Design review of a minibinder against a JAB domain-containing protein

The target was a JAB domain-containing protein from the TACK group.

Target sequence: MFFGKKKTQTRIPVRRMVVLARQAADGVITYAKSCHPNEGILILQGKHKENTTFITGLVIPPFSTHGPFYSGFSGYELPFDLSYIGTVHSHPSGSMRPSLEDLHNYFGVVSLIISHPYDYQTISAFDRNGNSLDLEISAE

Starting binder sequence: SEENEKKIDELLEEVKPLLKEIYDELEKNGVSNKEKHKAQQFFNYAEIGLNEDAKEALYSIDTSEFSEKAKELLEKVKEIQEEVIEIRKQ

The predicted pose of the binder on its target:
């Protein structure tokens, strides 16, 4: 009856917002197009403030002999930089959702996916569990 | 609360130089980059309040090839993380 009380959460968790700087978005688009039909991957640089993750920079990861750099930086030459907060990778297939493999190789706290045909509307953001994050592309 | 968030921010700022010093020690001793990645991911989780994920990343670090200095630095990071967790419970 009242044993166990209300076990529901007292408030709905606030979904994190991701703000992608315009020049970073343009860089992602250009890079994905240049890699097509192969997958491309970039490291995201940014910072967190309250419930918002701001992405302002891109880094080309160190070369991998086996294709995209996505194995969660599994022991290769990632420089130490606390601004590295996530990754973006491209889906030449056009899929806008992360695969199970993408989730297993998740790095940071934000994953962006840019899907063919590679424009602003085909950029999606996800947390480490594959849940959608709110994404905004800023004027800057 | 706002006071608690400030305290957490100050604690995490103390972690940054410790992690840099750990990285330098690990580089000097040729420790696997896997362990460096765990430390990086720990900080990413801690900064956005994913306390259990942060603790898992931090405590999963294999210290078998760490220098004594790196082990001591890591223990200090663990102590700070425990304080952050306690504040977030308030």
């Amino acid at each position: 009856m009242f044993f166990g009380k209300k076990k529901t959460q007292t408030r709905i968790p606030v979904r994190r917002m991701v703000v992608l700087a315009r020049q970073a978005a343009d860089g992602v688009i250009t890079y994905a197009k240049s890699c097509h039909p192969n997958e491309g991957i970039l490291i995201l640089q940014g910072k967190h403030k309250e419930n918002t993750t701001f992405i302002t920079g891109l880094v080309i990861p160190p070369f991998s002999t086996h294709g995209p750099f996505y194995s969660g930086f599994s022991g290769y030459e990632l420089p130490f930089d606390l601004s590295y907060i996530g990754t973006v990778h491209s889906h030449p297939s056009g899929s806008m959702r992360p695969s199970l493999e993408d989730l297993h190789n998740y790095f940071g706290v934000v994953s962006l996916i840019i899907s063919h045909p590679y424009d602003y509307q085909t950029i999606s953001a996800f947390d480490r569990n594959g849940n959608s994050l709110d994404l905004e592309i800023s004027a800057e | 609360s706002e006071e608690n968030e400030k305290k957490i921010d100050e604690l995490l700022e103390e972690v940054k130089p410790l992690l840099k010093e750990i990285y330098d020690e690990l580089e000097k001793n040729g420790v696997s980059n896997k362990e460096k990645h765990k430390a990086q991911q720990f900080f990413n989780y801690a900064e956005i309040g994913l306390n259990e994920d942060a603790k898992e990343a931090l405590y999963s670090i294999d210290t078998s090839e760490f220098s004594e200095k790196a082990k001591e630095l890591l223990e200090k990071v663990k102590e700070i993380q425990e304080e952050v967790i306690e504040i977030r419970k308030q």

All structures, and every verdict on whether a change strengthened, weakened or preserved binding, were computed rather than measured.

The first mutant changed lysine 16 to methionine in the binder's first helix, and it scored below the starting design, which served as the initial baseline. Both side chains lay against target Leu82, and binder Gln40 even added a contact with target Phe80, so the contacts did not explain the loss.

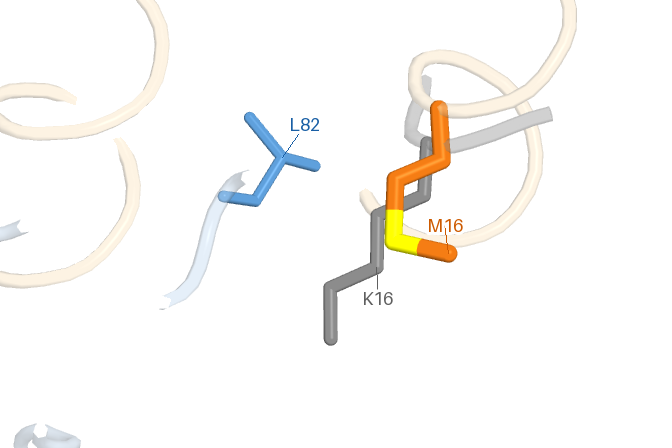
Lysine 16 to methionine beside target Leu82, with the old side chain in gray, the new one in orange and the target in blue. These views use one predicted model apiece and draw its polar contacts as dashes; the text follows the consensus of the predictions, so the two can differ.

Changing glutamine 41 to phenylalanine, in the second helix, was disfavored by the calculation. Gln41 had rested on target Gly108 and hydrogen-bonded to its backbone, a bond that a phenyl ring cannot make. The mutant could not be placed reliably on the target, so the missing bond was only a possible cause.

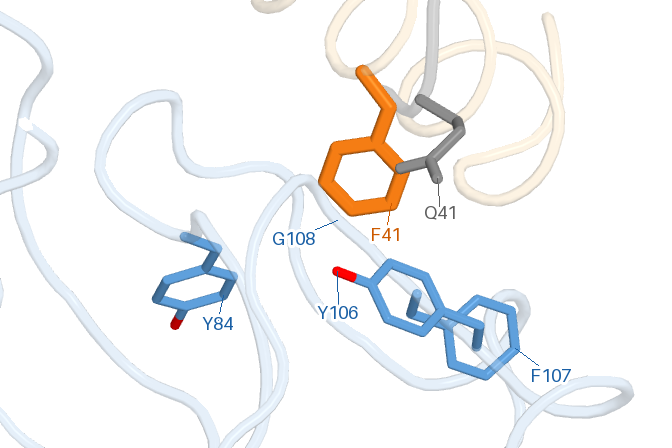
Glutamine 41 to phenylalanine, with target Tyr84, Tyr106, Phe107 and Gly108.

The substitution of lysine 20 to tyrosine, in the first helix, produced a large predicted gain. Lys20 had touched only Phe80 of the target, whereas Tyr20 lay against both Phe80 and Leu82 and hydrogen-bonded to the Leu82 backbone. Binder Leu19 also reached Leu82. Tyrosine probably suited this target loop because its ring could cover nonpolar side chains while its hydroxyl met the main chain. This mutant became the baseline.

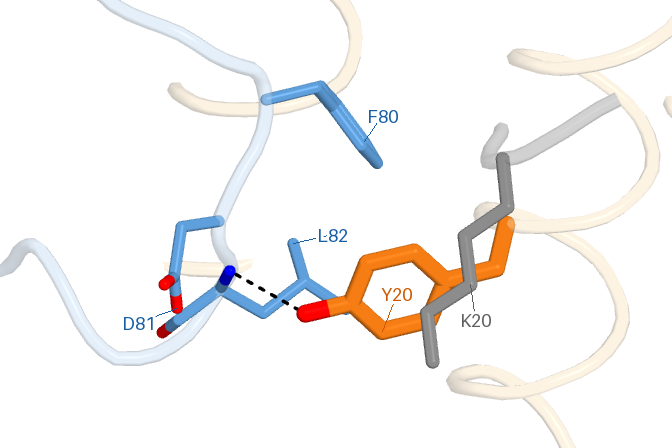
Lysine 20 to tyrosine, with target Phe80, Asp81 and Leu82.

The next mutant combined asparagine 33 to proline with glutamine 40 to tyrosine, both in the second helix, and was favored by the calculation. Asn33 had contacted target Tyr76 and bonded to its backbone, while Pro33 only grazed target Ser74. Gln40 had touched target Leu82 and bonded to the backbones of Asp81 and Tyr84. Tyr40 kept the Asp81 bond and spread across target Phe73, Phe80, Asp81, Leu82, Tyr84 and Phe107, a largely aromatic patch that plausibly suited a ring. This comparison alone could not divide the credit, and both substitutions were carried forward.

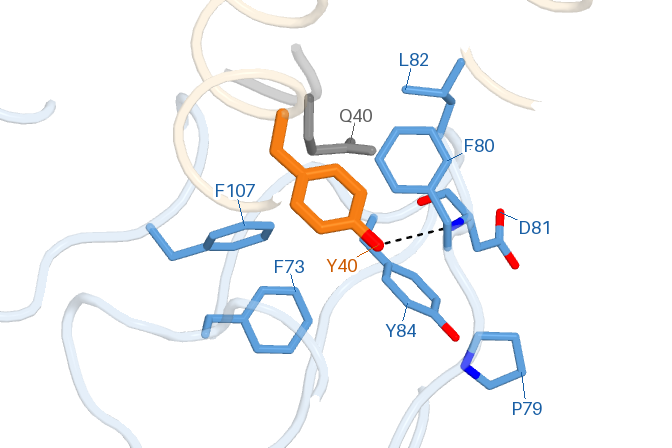
Glutamine 40 to tyrosine among target Phe73, Phe80, Asp81, Leu82, Tyr84 and Phe107.

With tyrosine 23 to asparagine, in the first helix, predicted binding was essentially unchanged. The smaller side chain still reached target Phe80, although binder Lys36 lost its bond to the backbone of target Leu78. The ring seemed dispensable in this background, but the baseline kept Tyr23.

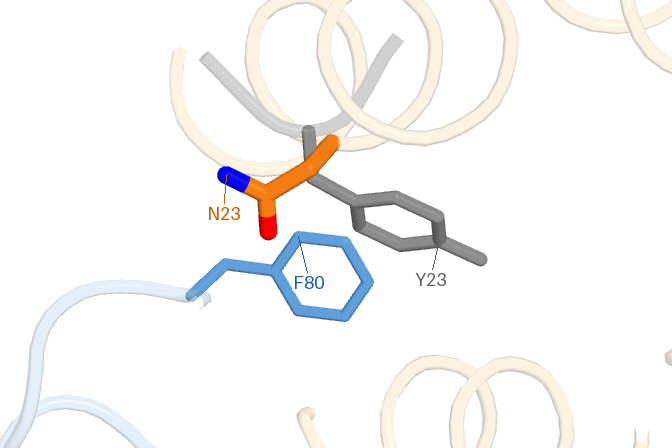
Tyrosine 23 to asparagine beside target Phe80.

Changing lysine 36 to asparagine, in the second helix, brought a large predicted loss. Lys36 had lain along target Ser74 and Phe80 and hydrogen-bonded to the backbones of Gly75 and Leu78. Asn36 retained only the Phe80 contact. Asparagine was probably too short to reach the backbone carbonyls available to lysine's long chain and terminal amine.

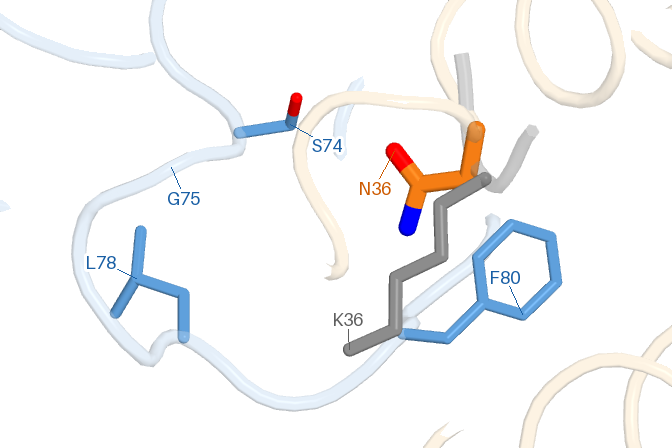
Lysine 36 to asparagine, with target Ser74, Gly75, Leu78 and Phe80.

In the third helix, aspartate 53 to isoleucine scored far below the baseline. Asp53 had formed a salt bridge with target Arg128, and Ile53 still touched the arginine but offered it no opposite charge. The binder shifted, and its Leu19 and Tyr20 lost their respective contacts with target Phe80 and Asp81. The salt bridge may therefore have helped to position the whole binder.

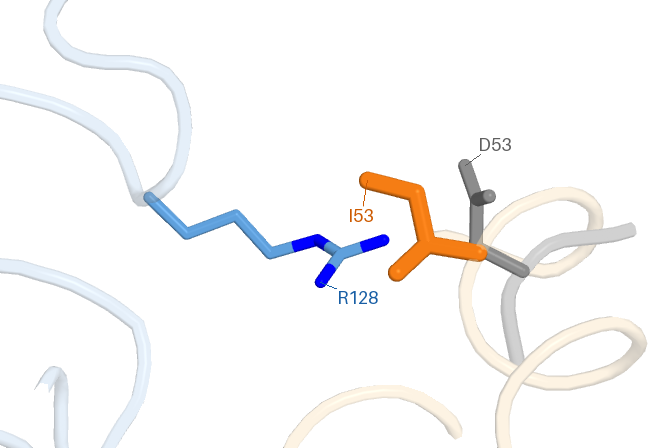
Aspartate 53 to isoleucine beside target Arg128.

The mutant carrying phenylalanine 43 to asparagine, in the second helix, scored about level with the baseline. Either residue contacted target Leu82, which suggested that this contact did not require a large nonpolar ring. Phe43 was retained.

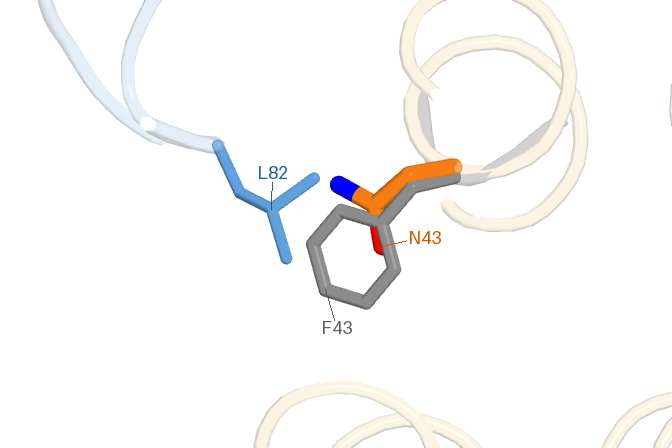
Phenylalanine 43 to asparagine beside target Leu82.

Leucine 19 to aspartate in the first helix was paired with aspartate 53 to glutamate in the third, and the result was expected to be a much weaker binder. In the baseline, Leu19 sat against target Phe80 and Leu82, and Asp53 paired with target Arg128. The mutant yielded no dependable bound arrangement. A charge beside those nonpolar residues could have been costly, as could a longer acid in the salt bridge, but the two effects were not separated.

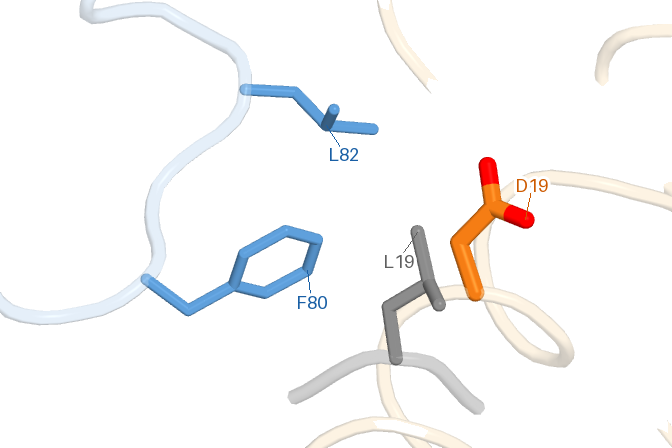
Leucine 19 to aspartate, with target Phe80 and Leu82.

Histidine 37 to tyrosine, in the second helix, scored above the baseline. His37 had only brushed target Ser74, Tyr106 and Phe107. Tyr37 settled against target Tyr70 and Phe107 and hydrogen-bonded to the Tyr106 backbone, while binder Gln41 recovered its contact and backbone bond with target Gly108. The longer aromatic side chain apparently spanned a gap that histidine had left open. Tyr37 joined the baseline.

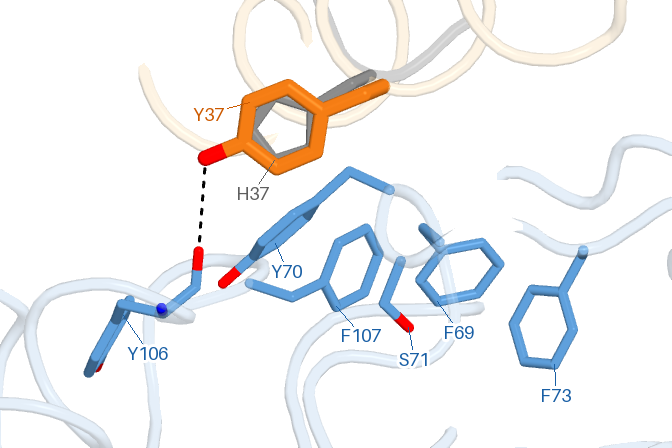
Histidine 37 to tyrosine among target Phe69, Tyr70, Phe73, Tyr106 and Phe107.

The substitution of isoleucine 48 to leucine, in the second helix, was strongly disfavored by the calculation. Leu48 preserved isoleucine's contacts with target Arg16, His48 and Val109 and added Asn51. Elsewhere, however, binder Tyr37 and Asn44 lost their bonds to the backbones of target Tyr106 and Tyr84, and binder Tyr45 lost its bond to target Arg128. Moving the side chain's branch point may have altered how the helix sat, even with size and hydrophobicity conserved.

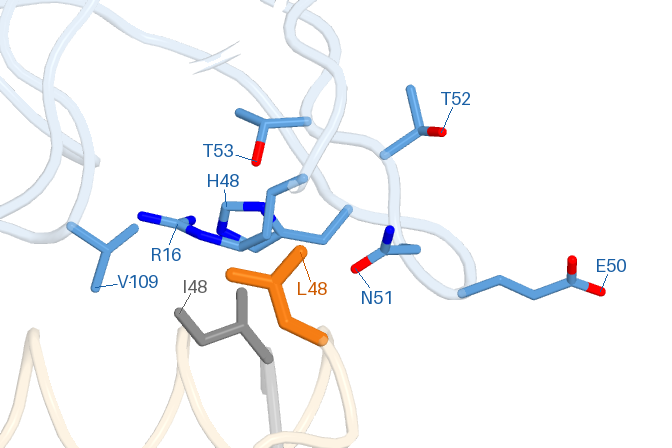
Isoleucine 48 to leucine, with target Arg16, His48, Asn51 and Val109.

Tyrosine 23 to asparagine was tried again, now on the baseline containing Tyr37, and gave a predicted loss. Asn23 still touched target Phe80. Binder Pro33, Lys34 and Tyr37 picked up contacts with target Tyr76, while binder Tyr37 and Tyr40 lost their bonds to the backbones of target Tyr106 and Asp81. Tolerance of this substitution thus appeared to depend on the rest of the interface.

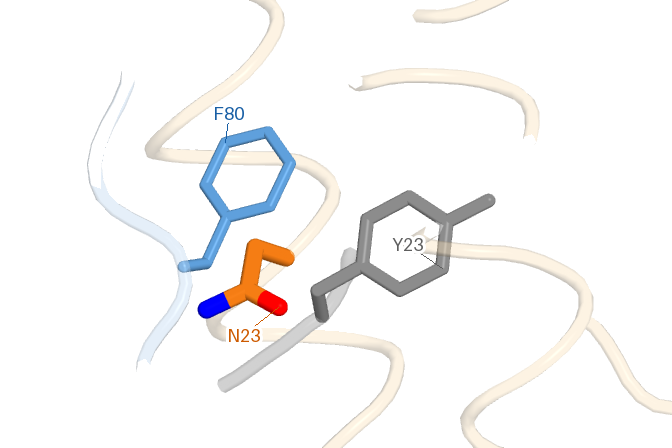
Tyrosine 23 to asparagine, shown with target Phe80.

Changing tyrosine 40 to glutamine restored the starting residue in the second helix and scored below the baseline. Gln40 kept the contact with target Phe80 and the bond to the Asp81 backbone, but gave up target Phe69, Tyr84 and Phe107. Because Pro33 stayed in place, this mutant showed that Tyr40 made its own predicted contribution, most likely through its ring meeting the target's aromatic residues.

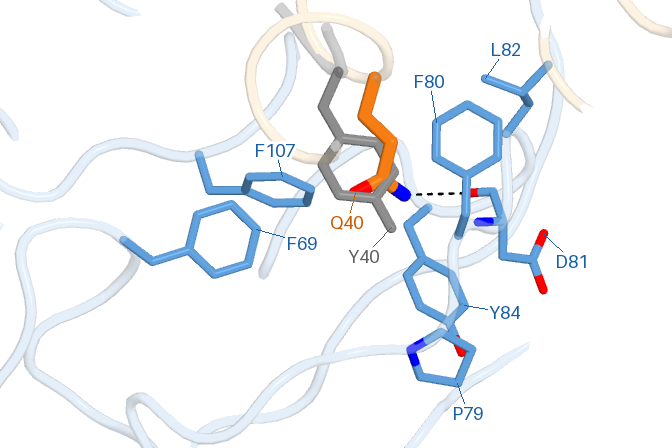
Tyrosine 40 to glutamine among target Phe69, Phe80, Asp81, Tyr84 and Phe107.

For tyrosine 45 to glutamine, in the second helix, the predicted loss was large. Tyr45 had lain against target Val109 and Arg128 and hydrogen-bonded to the arginine. Gln45 merely touched Arg128, and the binder moved, bringing its Glu5 near the like-charged target Glu50 and losing bonds to the target backbone at Leu78 and Tyr106. The ring and hydroxyl together probably helped to fix the binder's orientation.

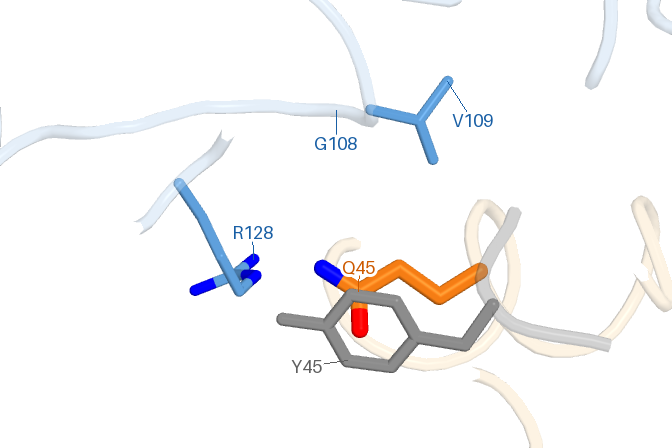
Tyrosine 45 to glutamine, with target Gly108, Val109 and Arg128.

The mutant with tyrosine 20 to lysine, a return to the starting residue in the first helix, was expected to be a far weaker binder. Lys20 contacted only target Phe80, without tyrosine's hold on Asp81 and Leu82 or its backbone bond. The binder changed position, and its Leu19 came away from target Leu82. This agreed with the large predicted gain from the opposite substitution.

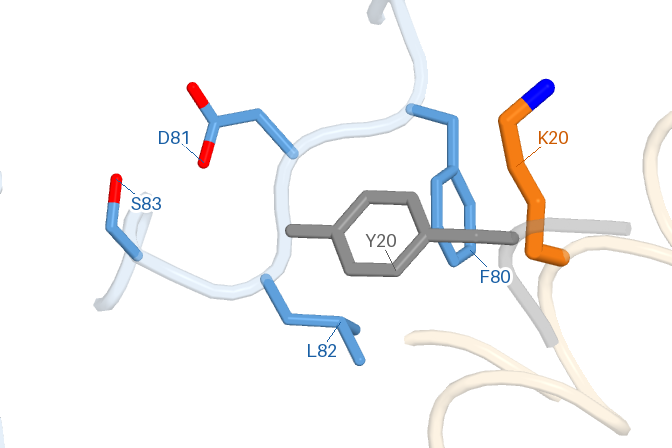
Tyrosine 20 to lysine, with target Phe80, Asp81, Leu82 and Ser83.

Phenylalanine 43 to tyrosine and asparagine 44 to glutamine, adjacent in the second helix, were together disfavored by the calculation. Tyr43 touched target Leu82 as Phe43 had. Asn44 had bonded to target His48 and the Tyr84 backbone while resting on Ile85 and Val109. Gln44 kept the His48 bond, but moved its backbone bond to target Leu82 and lost those nonpolar contacts. The longer amide seemed the likelier cause, although neither substitution was tested alone.

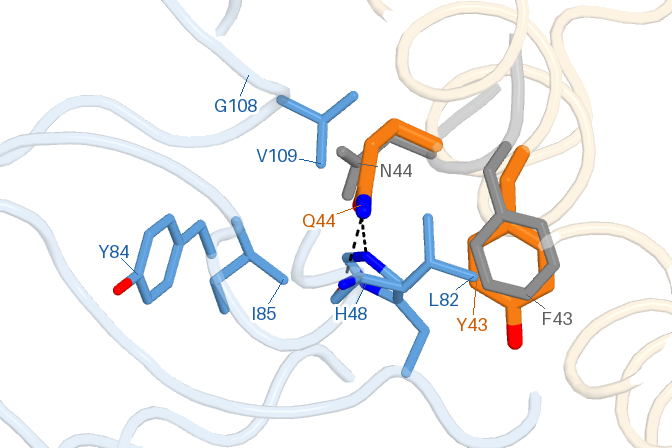
Asparagine 44 to glutamine and phenylalanine 43 to tyrosine, with target His48, Leu82, Tyr84, Ile85 and Val109.

Tyrosine 20 to phenylalanine, which removed just a hydroxyl from the first helix, scored below the baseline. Tyr20 had covered target Phe80, Asp81 and Leu82, but Phe20 made no bond to the Leu82 backbone and only skimmed Phe80 as the binder shifted. The hydroxyl probably held the ring against the loop. The loss was smaller than with lysine, so the ring alone may have retained some value.

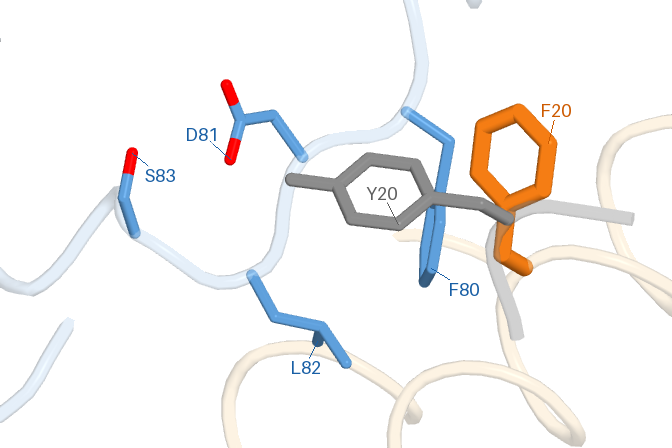
Tyrosine 20 to phenylalanine, with target Phe80, Asp81, Leu82 and Ser83.

Changing isoleucine 48 to phenylalanine, in the second helix, led to a large predicted loss. Phe48 reached target Arg16 and His48 but no longer Val109, and binder Gln41 and Asn44 lost their bonds to the backbones of target Gly108 and Tyr84. Taken with the leucine mutant, this suggested that the site depended on isoleucine's shape and that hydrophobicity alone was insufficient.

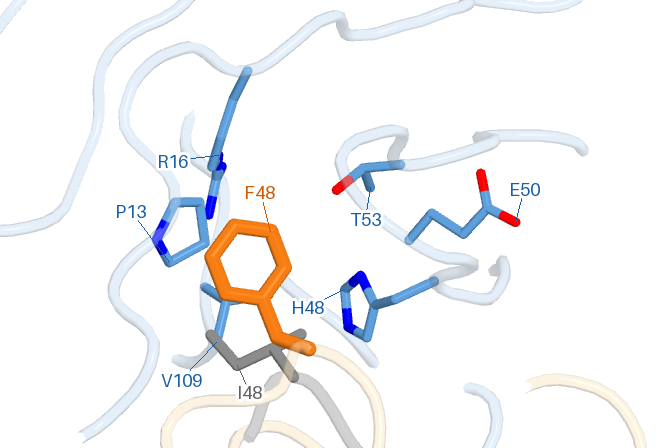
Isoleucine 48 to phenylalanine, with target Arg16, His48, Glu50 and Val109.

Tyrosine 40 to histidine was combined with glutamine 41 to arginine in the second helix, giving a mutant expected to be a weaker binder. His40 contacted target Leu82 and Tyr84 and bonded to the Tyr84 backbone, but lacked tyrosine's contacts with target Phe69, Phe80, Asp81 and Phe107. Arg41 found no lasting partner, whereas Gln41 had bonded to target Gly108. Binder Asp9 also came close to the like-charged target Glu50. Either substitution could have been responsible.

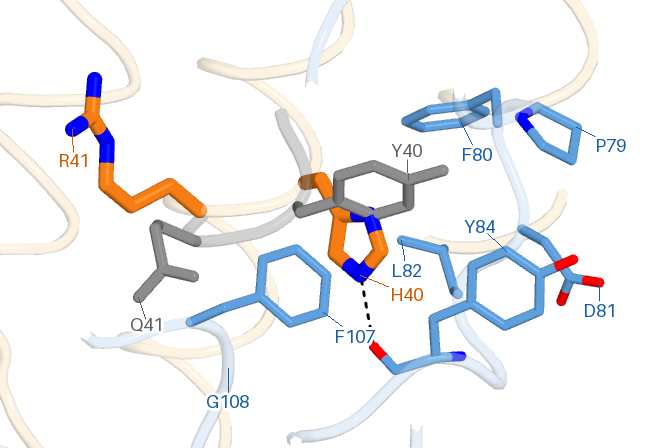
Tyrosine 40 to histidine and glutamine 41 to arginine, with target Phe80, Asp81, Leu82, Tyr84, Phe107 and Gly108.

The best design overall carried lysine 20 to tyrosine, asparagine 33 to proline, histidine 37 to tyrosine and glutamine 40 to tyrosine. It scored far above the starting design, and its interface was predicted with confidence.

Final binder sequence: SEENEKKIDELLEEVKPLLYEIYDELEKNGVSPKEKYKAYQFFNYAEIGLNEDAKEALYSIDTSEFSEKAKELLEKVKEIQEEVIEIRKQ

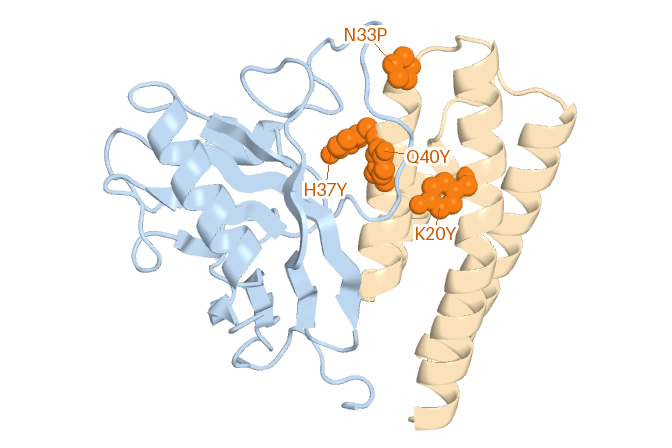
The whole final complex, with the target in pale blue, the binder in pale orange and the side chains that differ from the start as orange spheres.

Against this target, the predictions favored side chains that covered nonpolar loop residues while hydrogen-bonding to the nearby backbone. Tyrosine did both at binder position 20, against target Phe80 and Leu82; at position 37, against target Tyr70 and Phe107; and at position 40, among target Phe69, Phe80, Tyr84 and Phe107. They also favored the reach of binder Lys36 toward the target Leu78 backbone, the shape of binder Ile48 against target Arg16, His48 and Val109, and the pairing of binder Tyr45 and the acidic Asp53 with target Arg128.

The evidence was less direct for a nonpolar residue at binder position 19 and for the hydrogen-bonding amides of Gln41 and Asn44, since it came from double mutants or unreliable structures. Lysine was preferred to methionine at position 16 for no evident reason, and the effect of Pro33 was never isolated. Position 43 accepted asparagine in the one background tested, but position 23 showed that such tolerance could vanish as the interface changed. The predictions weighed against shortening Lys36, removing the charge of Asp53, replacing the tyrosines at 20, 40 or 45 with flexible polar residues, and even the seemingly conservative changes of tyrosine 20 to phenylalanine and isoleucine 48 to leucine.